Fitting a minibinder to the surface of YjbR

The surface we are looking at is a run of helix and loop on the YjbR protein of an unclassified Agromyces, where exposed greasy side chains lie beside charged ones. A 72-residue minibinder covers it, mostly with its strands. Every structure and outcome here is a computer prediction that no experiment has tested.

Here is the target: MSFKDDLAAAKAAVAPAKSPVIEVAVHGKLHQVVFYRASSVDWSHAAMKHLPRMDVALDRKNGYDLAGVSREISAKYGRVLEGDVETQMPAEDWVDFWTVIAPASARDIEASVWHLHEFDAEREIEDAKKASKRRPVSRKKSG

And here is the starting binder: MQYLFLNRAGTLLYAVAPYSTPADPDGYALYRRKSPRTREFDVRPITREEAERYLARFRANPDLREEVYPAQ

Modelled complex:
């Protein structure tokens, strides 16, 4: 048994996967943002609508415009931290945010979103493989 | 307009989208997934005439489903 049990446990979890906290300057003051991992449906829809940028090798390898996807998922999966409180901003506020931050800060956020959706997912599979590893039963044969 | 062509499984195989350059302000780009099992795309500029031919070819293929979105 257990796939159904594991799925139920995942649905009951209250701590979904999220990025590290990212510091950015807005109007000369430090602010913090964090992103949650988008659902596979939302990620796939965003990725399909944001075709790879011709000049960006990572986009062509991944099959989508990472900058576009990061911006599209912001309203639903991005959070601003104010003290200990996460605030979900509407889409128009995210547009303003992405417009005003420095290019390097935008790149840092985009990289964190990529890690959360592509790199960390691969690591979760590898970690699950390691966790399911057992000491070999000494005696063993084909069949 | 961005013209996307997906297989029955919902995998994006081809796309044709505007890509304007000074040399070809009415130009397009052809996006071609390298294989159904990888996410990697080849992307190259094409003329409007080439784009029209690719669109016609893809629309004639019954294994492809077209989705159309506004260009960015």
């Amino acid at each position: 048994m257990s796939f159904k049990d594991d799925l139920a446990a995942a649905k009951a979890a209250v701590a979904p996967a999220k990025s590290p906290v990212i510091e950015v300057a807005v109007h000369g003051k430090l602010h913090q943002v964090v992103f949650y991992r988008a659902s596979s449906v939302d990620w796939s829809h965003a990725a399909m609508k944001h075709l790879p940028r011709m000049d960006v090798a990572l986009d062509r390898k991944n099959g989508y415009d990472l900058a576009g996807v990061s911006r599209e998922i912001s309203a639903k999966y991005g959070r601003v931290l104010e003290g200990d409180v996460e605030t979900q901003m509407p889409a128009e506020d995210w547009v303003d945010f992405w417009t005003v931050i420095a290019p390097a800060s935008a790149r840092d956020i985009e990289a964190s979103v990529w890690h959360l959706h592509e790199f960390d997912a691969e690591r979760e599979i590898e970690d699950a493989k390691k966790a399911s590893k057992r000491r070999p039963v000494s005696r063993k044969k084909s069949g | 307009m961005q013209y996307l062509f997906l297989n029955r499984a919902g995998t994006l195989l081809y796309a044709v989208a505007p890509y304007s350059t000074p040399a070809d302000p009415d130009g397009y780009a052809l996006y071609r997934r390298k294989s159904p099992r990888t996410r990697e795309f080849d992307v190259r500029p094409i003329t409007r005439e080439e784009a029209e031919r690719y669109l016609a070819r893809f629309r004639a293929n019954p294994d492809l489903r077209e989705e159309v979105y506004p260009a960015q």

Each variant makes a single substitution in the binder and is compared with the baseline, meaning the best design up to that point.

We begin with A15V, in the second strand, where the alanine rests against the target's L51. With valine, the binder is predicted to hold the target far less firmly. The model can no longer place it with confidence, so we have no new contacts to read. Perhaps there is too little room beside that leucine for a branched side chain.

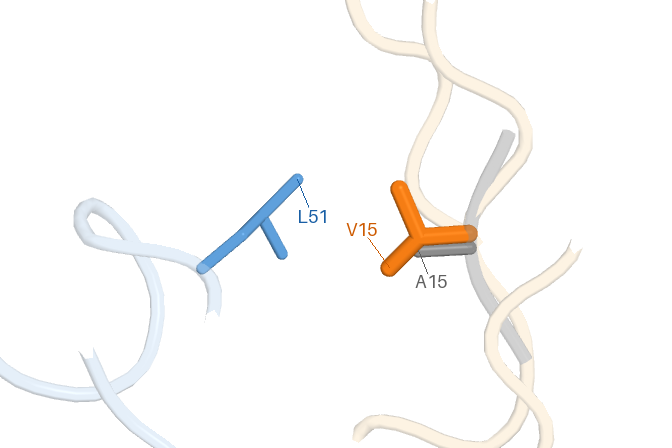
A15V beside the target's L51, with the old side chain gray, the new one orange and target residues blue. Only one of the repeated predictions is pictured each time, with dashes for its possible hydrogen bonds; the text follows the consensus of the predictions, so the two can differ.

Now F41M, in the fourth strand. The phenylalanine lies against the target's P52 and G63, and its backbone hydrogen-bonds to that of the target's R60. The computed effect on binding is positive, and M41 enters the baseline. Methionine keeps the same partners, so the contacts don't explain the gain, though a flexible chain may settle there more easily than a rigid ring.

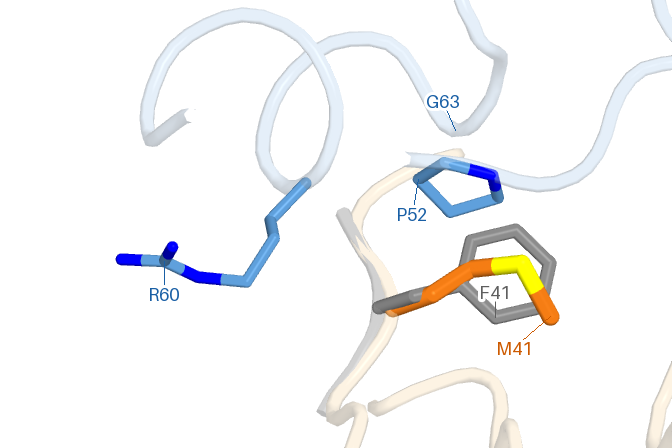
F41M with the target's P52, R60 and G63.

Next door is E40D, at a loop glutamate that leans on the target's K61. This is likely detrimental to binding, so glutamate stays. Aspartate still touches K61, and the binder's R39 picks up the target's N62. The charge is the same, so the shorter reach may be the cost.

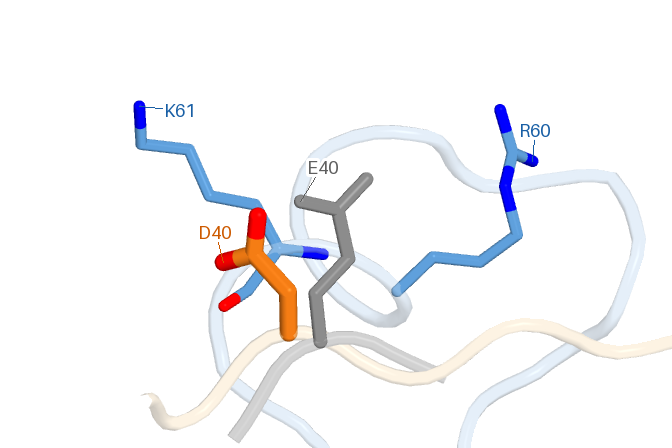
E40D near the target's R60 and K61.

M41Q replaces the methionine lying over the target's P52 and G63. Predicted affinity comes out about level, and we keep methionine. Glutamine preserves those contacts and the backbone bond to the target's R60. It is polar but similar in length and flexibility, which suggests that shape matters more here than greasiness.

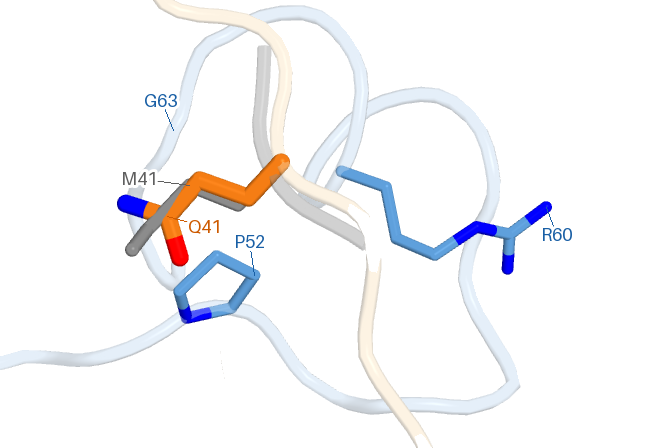
M41Q with the target's P52, R60 and G63.

Y19R changes a loop tyrosine that touches the target's M54. Carrying arginine, the binder is essentially unchanged in modelled binding, and the baseline stands. Arginine also meets M54, presumably with its long hydrocarbon stem standing in for the ring. The binder's Q2 gains a hydrogen bond to the backbone of the target's K49, without evident benefit.

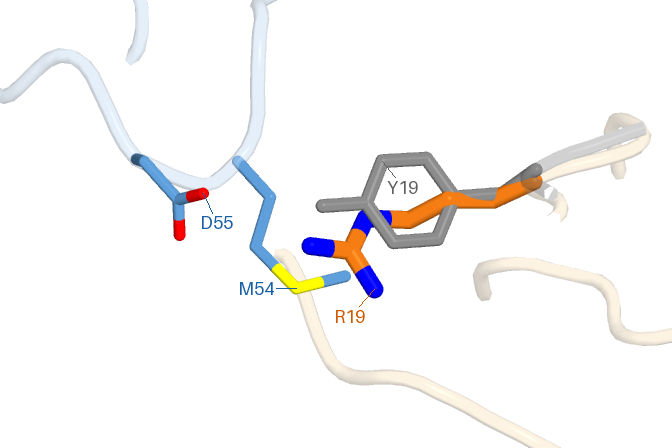
Y19R near the target's M54 and D55.

With M41A we return to the methionine covering the target's P52 and G63. The binder is expected to grip less firmly, so M41 remains. Alanine keeps the backbone bond but reaches neither residue, which probably explains the loss. Elsewhere, the binder's V43 trades the target's R60 for P52, and its Q2 leaves the target's L51 and bonds to the K49 backbone.

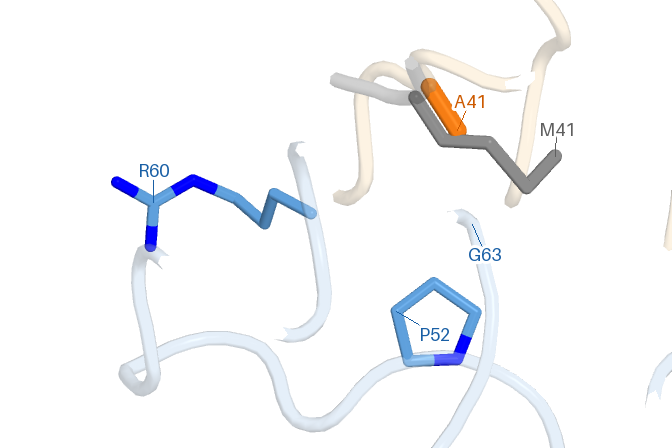
M41A with the target's P52, R60 and G63.

E67I sits in the fifth strand, where the glutamate only grazes the target's M48. The calculation favors this variant for binding, and I67 joins M41 in the baseline. Isoleucine hardly touches M48 either, though the binder's Q2 now bonds to the backbone of the target's K49. We saw that bond appear before without a gain, so the contacts leave this unexplained. Isoleucine's liking for strands may help.

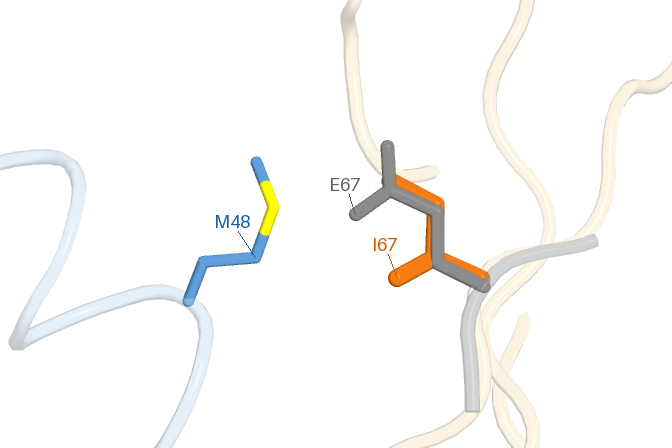
E67I beside the target's M48.

A17V alters a second-strand alanine at the fringe of the target's L51. Binding is likely to suffer, and we retain alanine. Valine makes little contact itself, but the binder's Q2 and A15 both lose L51, and Q2 loses its bond to the target's K49. The binder's Y31 gains a bond to the backbone of the target's P52. The added bulk seems to unsettle the neighbors.

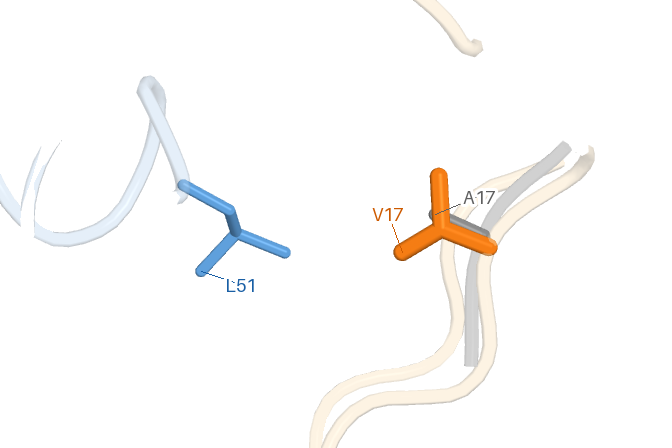
A17V beside the target's L51.

In the third strand comes Y31F, at a tyrosine lying across the target's L51 and P52. The affinity prediction is roughly flat, and tyrosine stays. Phenylalanine covers the same residues, so the hydroxyl appears to add little.

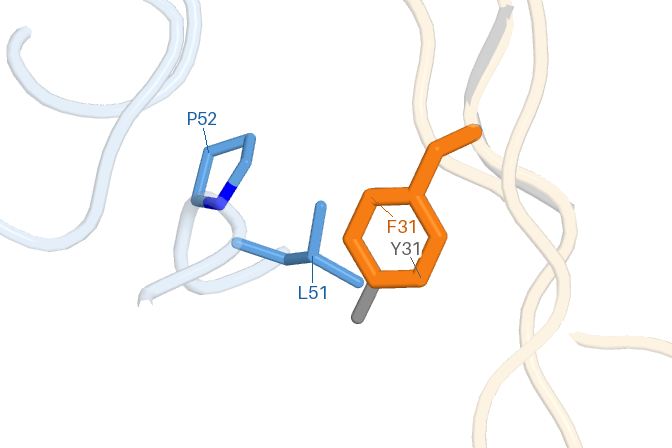
Y31F with the target's L51 and P52.

R44D reverses the charge of a fourth-strand arginine that just brushes the target's M54. Modelled binding is about what it was, so the substitution is not carried forward. Aspartate is equally peripheral, while the binder's V43 adds contact with the target's P52. Charge here apparently matters little.

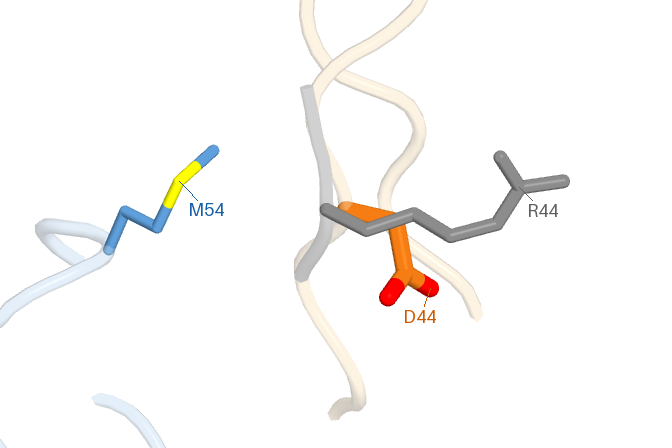
R44D beside the target's M54.

Then R39K, at the loop arginine that forms a salt bridge with the target's E118. With lysine, the predicted hold is looser, and arginine is retained. Yet lysine keeps the bridge and touches the target's N62, so the contacts give no clear reason. Arginine's broad, flat charged group may pair better with the glutamate.

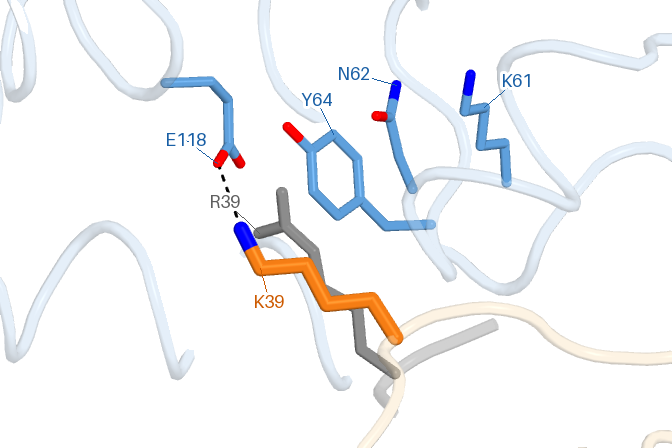
R39K with the target's K61, N62, Y64 and E118.

L4N is in the first strand, where leucine nestles against the target's M48. The computed result is a gain in binding, and N4 joins M41 and I67. Asparagine gives up the greasy contact and hydrogen-bonds to the M48 backbone, as the binder's Q2 now does too, while its V43 meets the target's P52. Small amide side chains seem well suited to this accessible backbone.

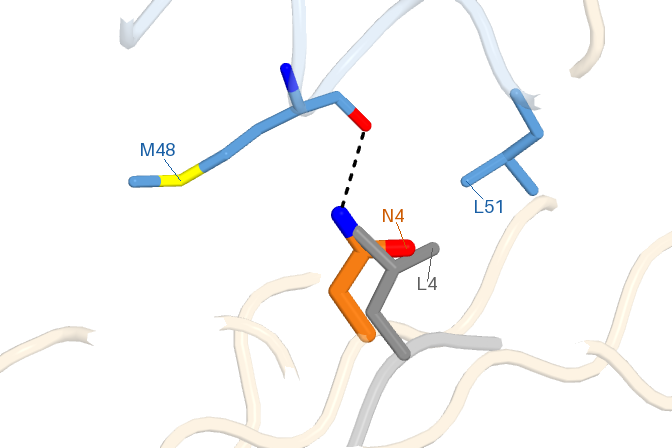
L4N with the target's M48 and L51.

R39F revisits the arginine, which in this baseline touches the target's N62 as well as pairing with E118. The substitution is likely harmful to binding, and R39 stays. Phenylalanine keeps N62 but cannot form the salt bridge. Taken with lysine, this suggests a preference for both the charge and the shape of arginine.

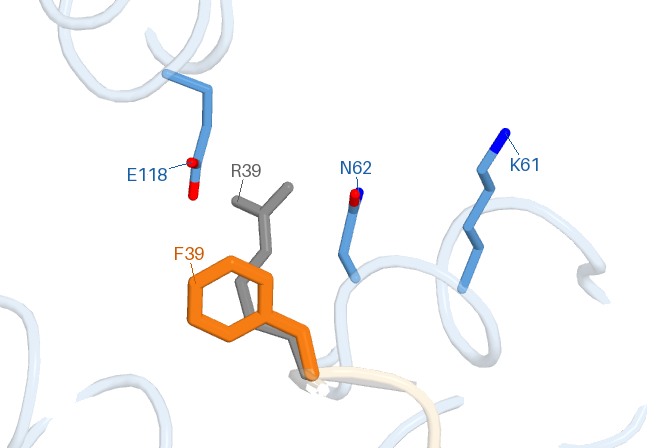
R39F with the target's K61, N62 and E118.

M41W again changes the methionine over the target's P52 and G63. Predicted affinity falls sharply, and we stay with methionine. Tryptophan keeps the position's own contacts, but the binder's E40 loses a backbone bond it has by now formed with the target's K61, and its V43 loses P52. The large ring probably wedges its neighbors away, fitting a site that prefers something medium-sized and flexible.

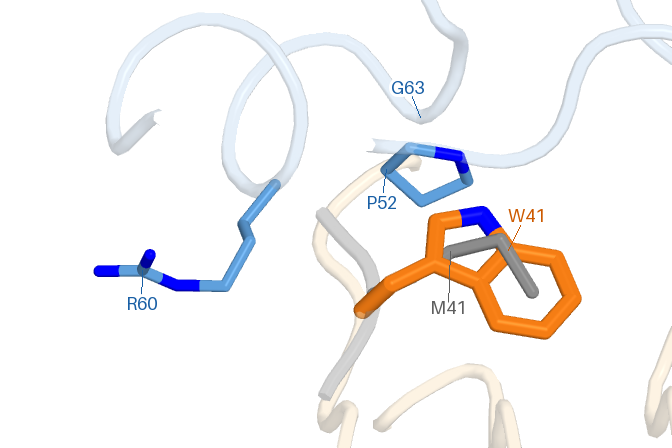
M41W with the target's P52, R60 and G63.

N4Y replaces the asparagine bonded to the backbone of the target's M48. Carrying tyrosine, the binder is severely impaired in modelled binding, so N4 remains. Tyrosine also bonds to that backbone and adds contact with the target's M48 and L51. But the binder's Q2 loses L51 and its bonds to the target's M48 and K49. The ring likely gains its contacts by crowding out that glutamine.

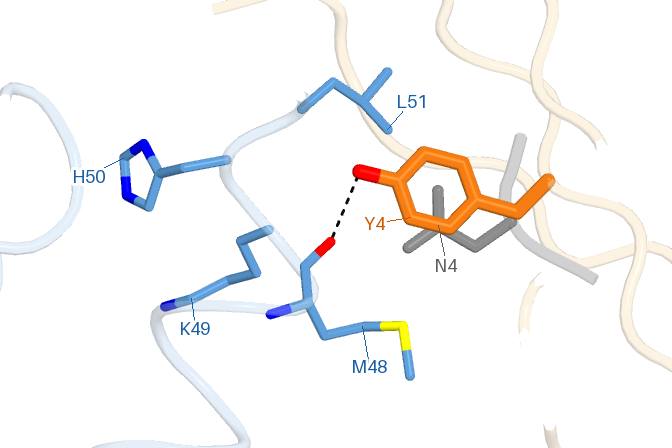
N4Y with the target's M48, K49, H50 and L51.

Y31Q changes the tyrosine spanning the target's L51 and P52. Binding is expected to weaken, and we keep tyrosine. Glutamine touches both and adds a hydrogen bond to the P52 backbone. The binder's Y69 gains the target's M48, while its E40 loses the backbone bond to the target's K61. A slim polar chain probably covers this greasy patch less well than either aromatic ring.

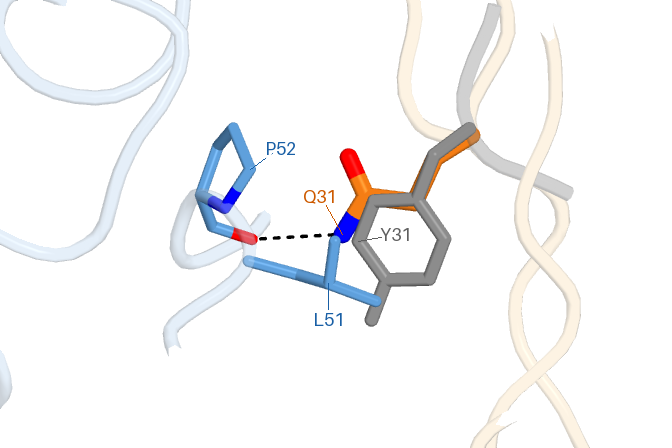
Y31Q with the target's L51 and P52.

Y31G removes that same side chain from the target's L51 and P52. The computed effect on binding is strongly negative, and the baseline stands. Glycine merely skims the target's M54, and the binder shifts position. Its Q2 abandons the target's M48, K49 and L51 for backbone bonds to P52 and M54, and its N4 moves against L51. The ring appears to help seat the whole binder, and glycine may also loosen the strand.

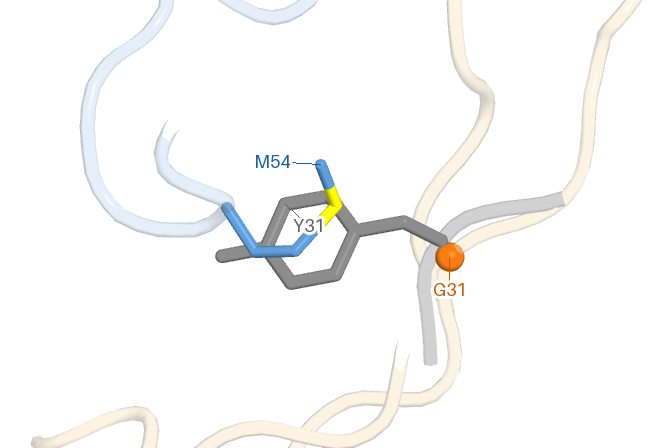
Y31G near the target's M54, with the old binder laid onto the new pose.

The best design, then, carries L4N/F41M/E67I. It is predicted to bind far better than the starting binder, and its interface is modelled with confidence.

Here is its sequence: MQYNFLNRAGTLLYAVAPYSTPADPDGYALYRRKSPRTREMDVRPITREEAERYLARFRANPDLREIVYPAQ

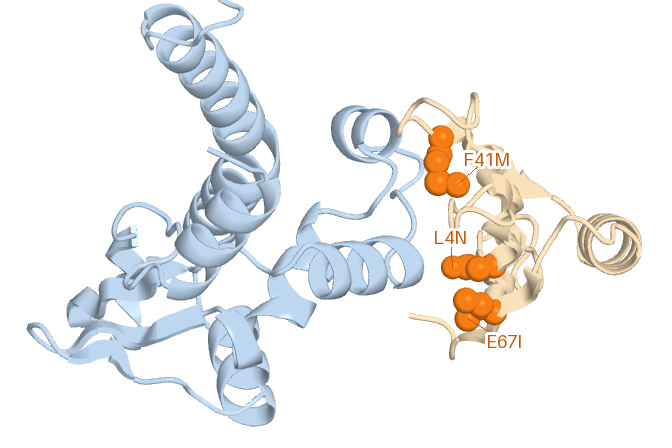
The final complex, with the target pale blue, the binder pale orange and the side chains that differ from the start as orange spheres.

So what does this target want? The predictions favor an aromatic ring at binder position 31 over the target's L51 and P52, with alanines rather than valines at binder positions 15 and 17. At position 41 they favor methionine or glutamine, covering the target's P52 and G63 while the backbone bonds to R60. The backbone of the target's M48 and K49 is well served by the binder's small amides, Q2 and N4. The binder's loop does best with R39 facing the target's E118 and E40 against its K61. Isoleucine is preferred to glutamate at binder position 67, for uncertain reasons, while positions 19 and 44 tolerate the changes tried.

The predictions argue against large rings at binder positions 4 and 41, against stripping down the side chains at 31 and 41, and against replacing R39, even with lysine. And when a substitution gains a contact, look at what its neighbors lose.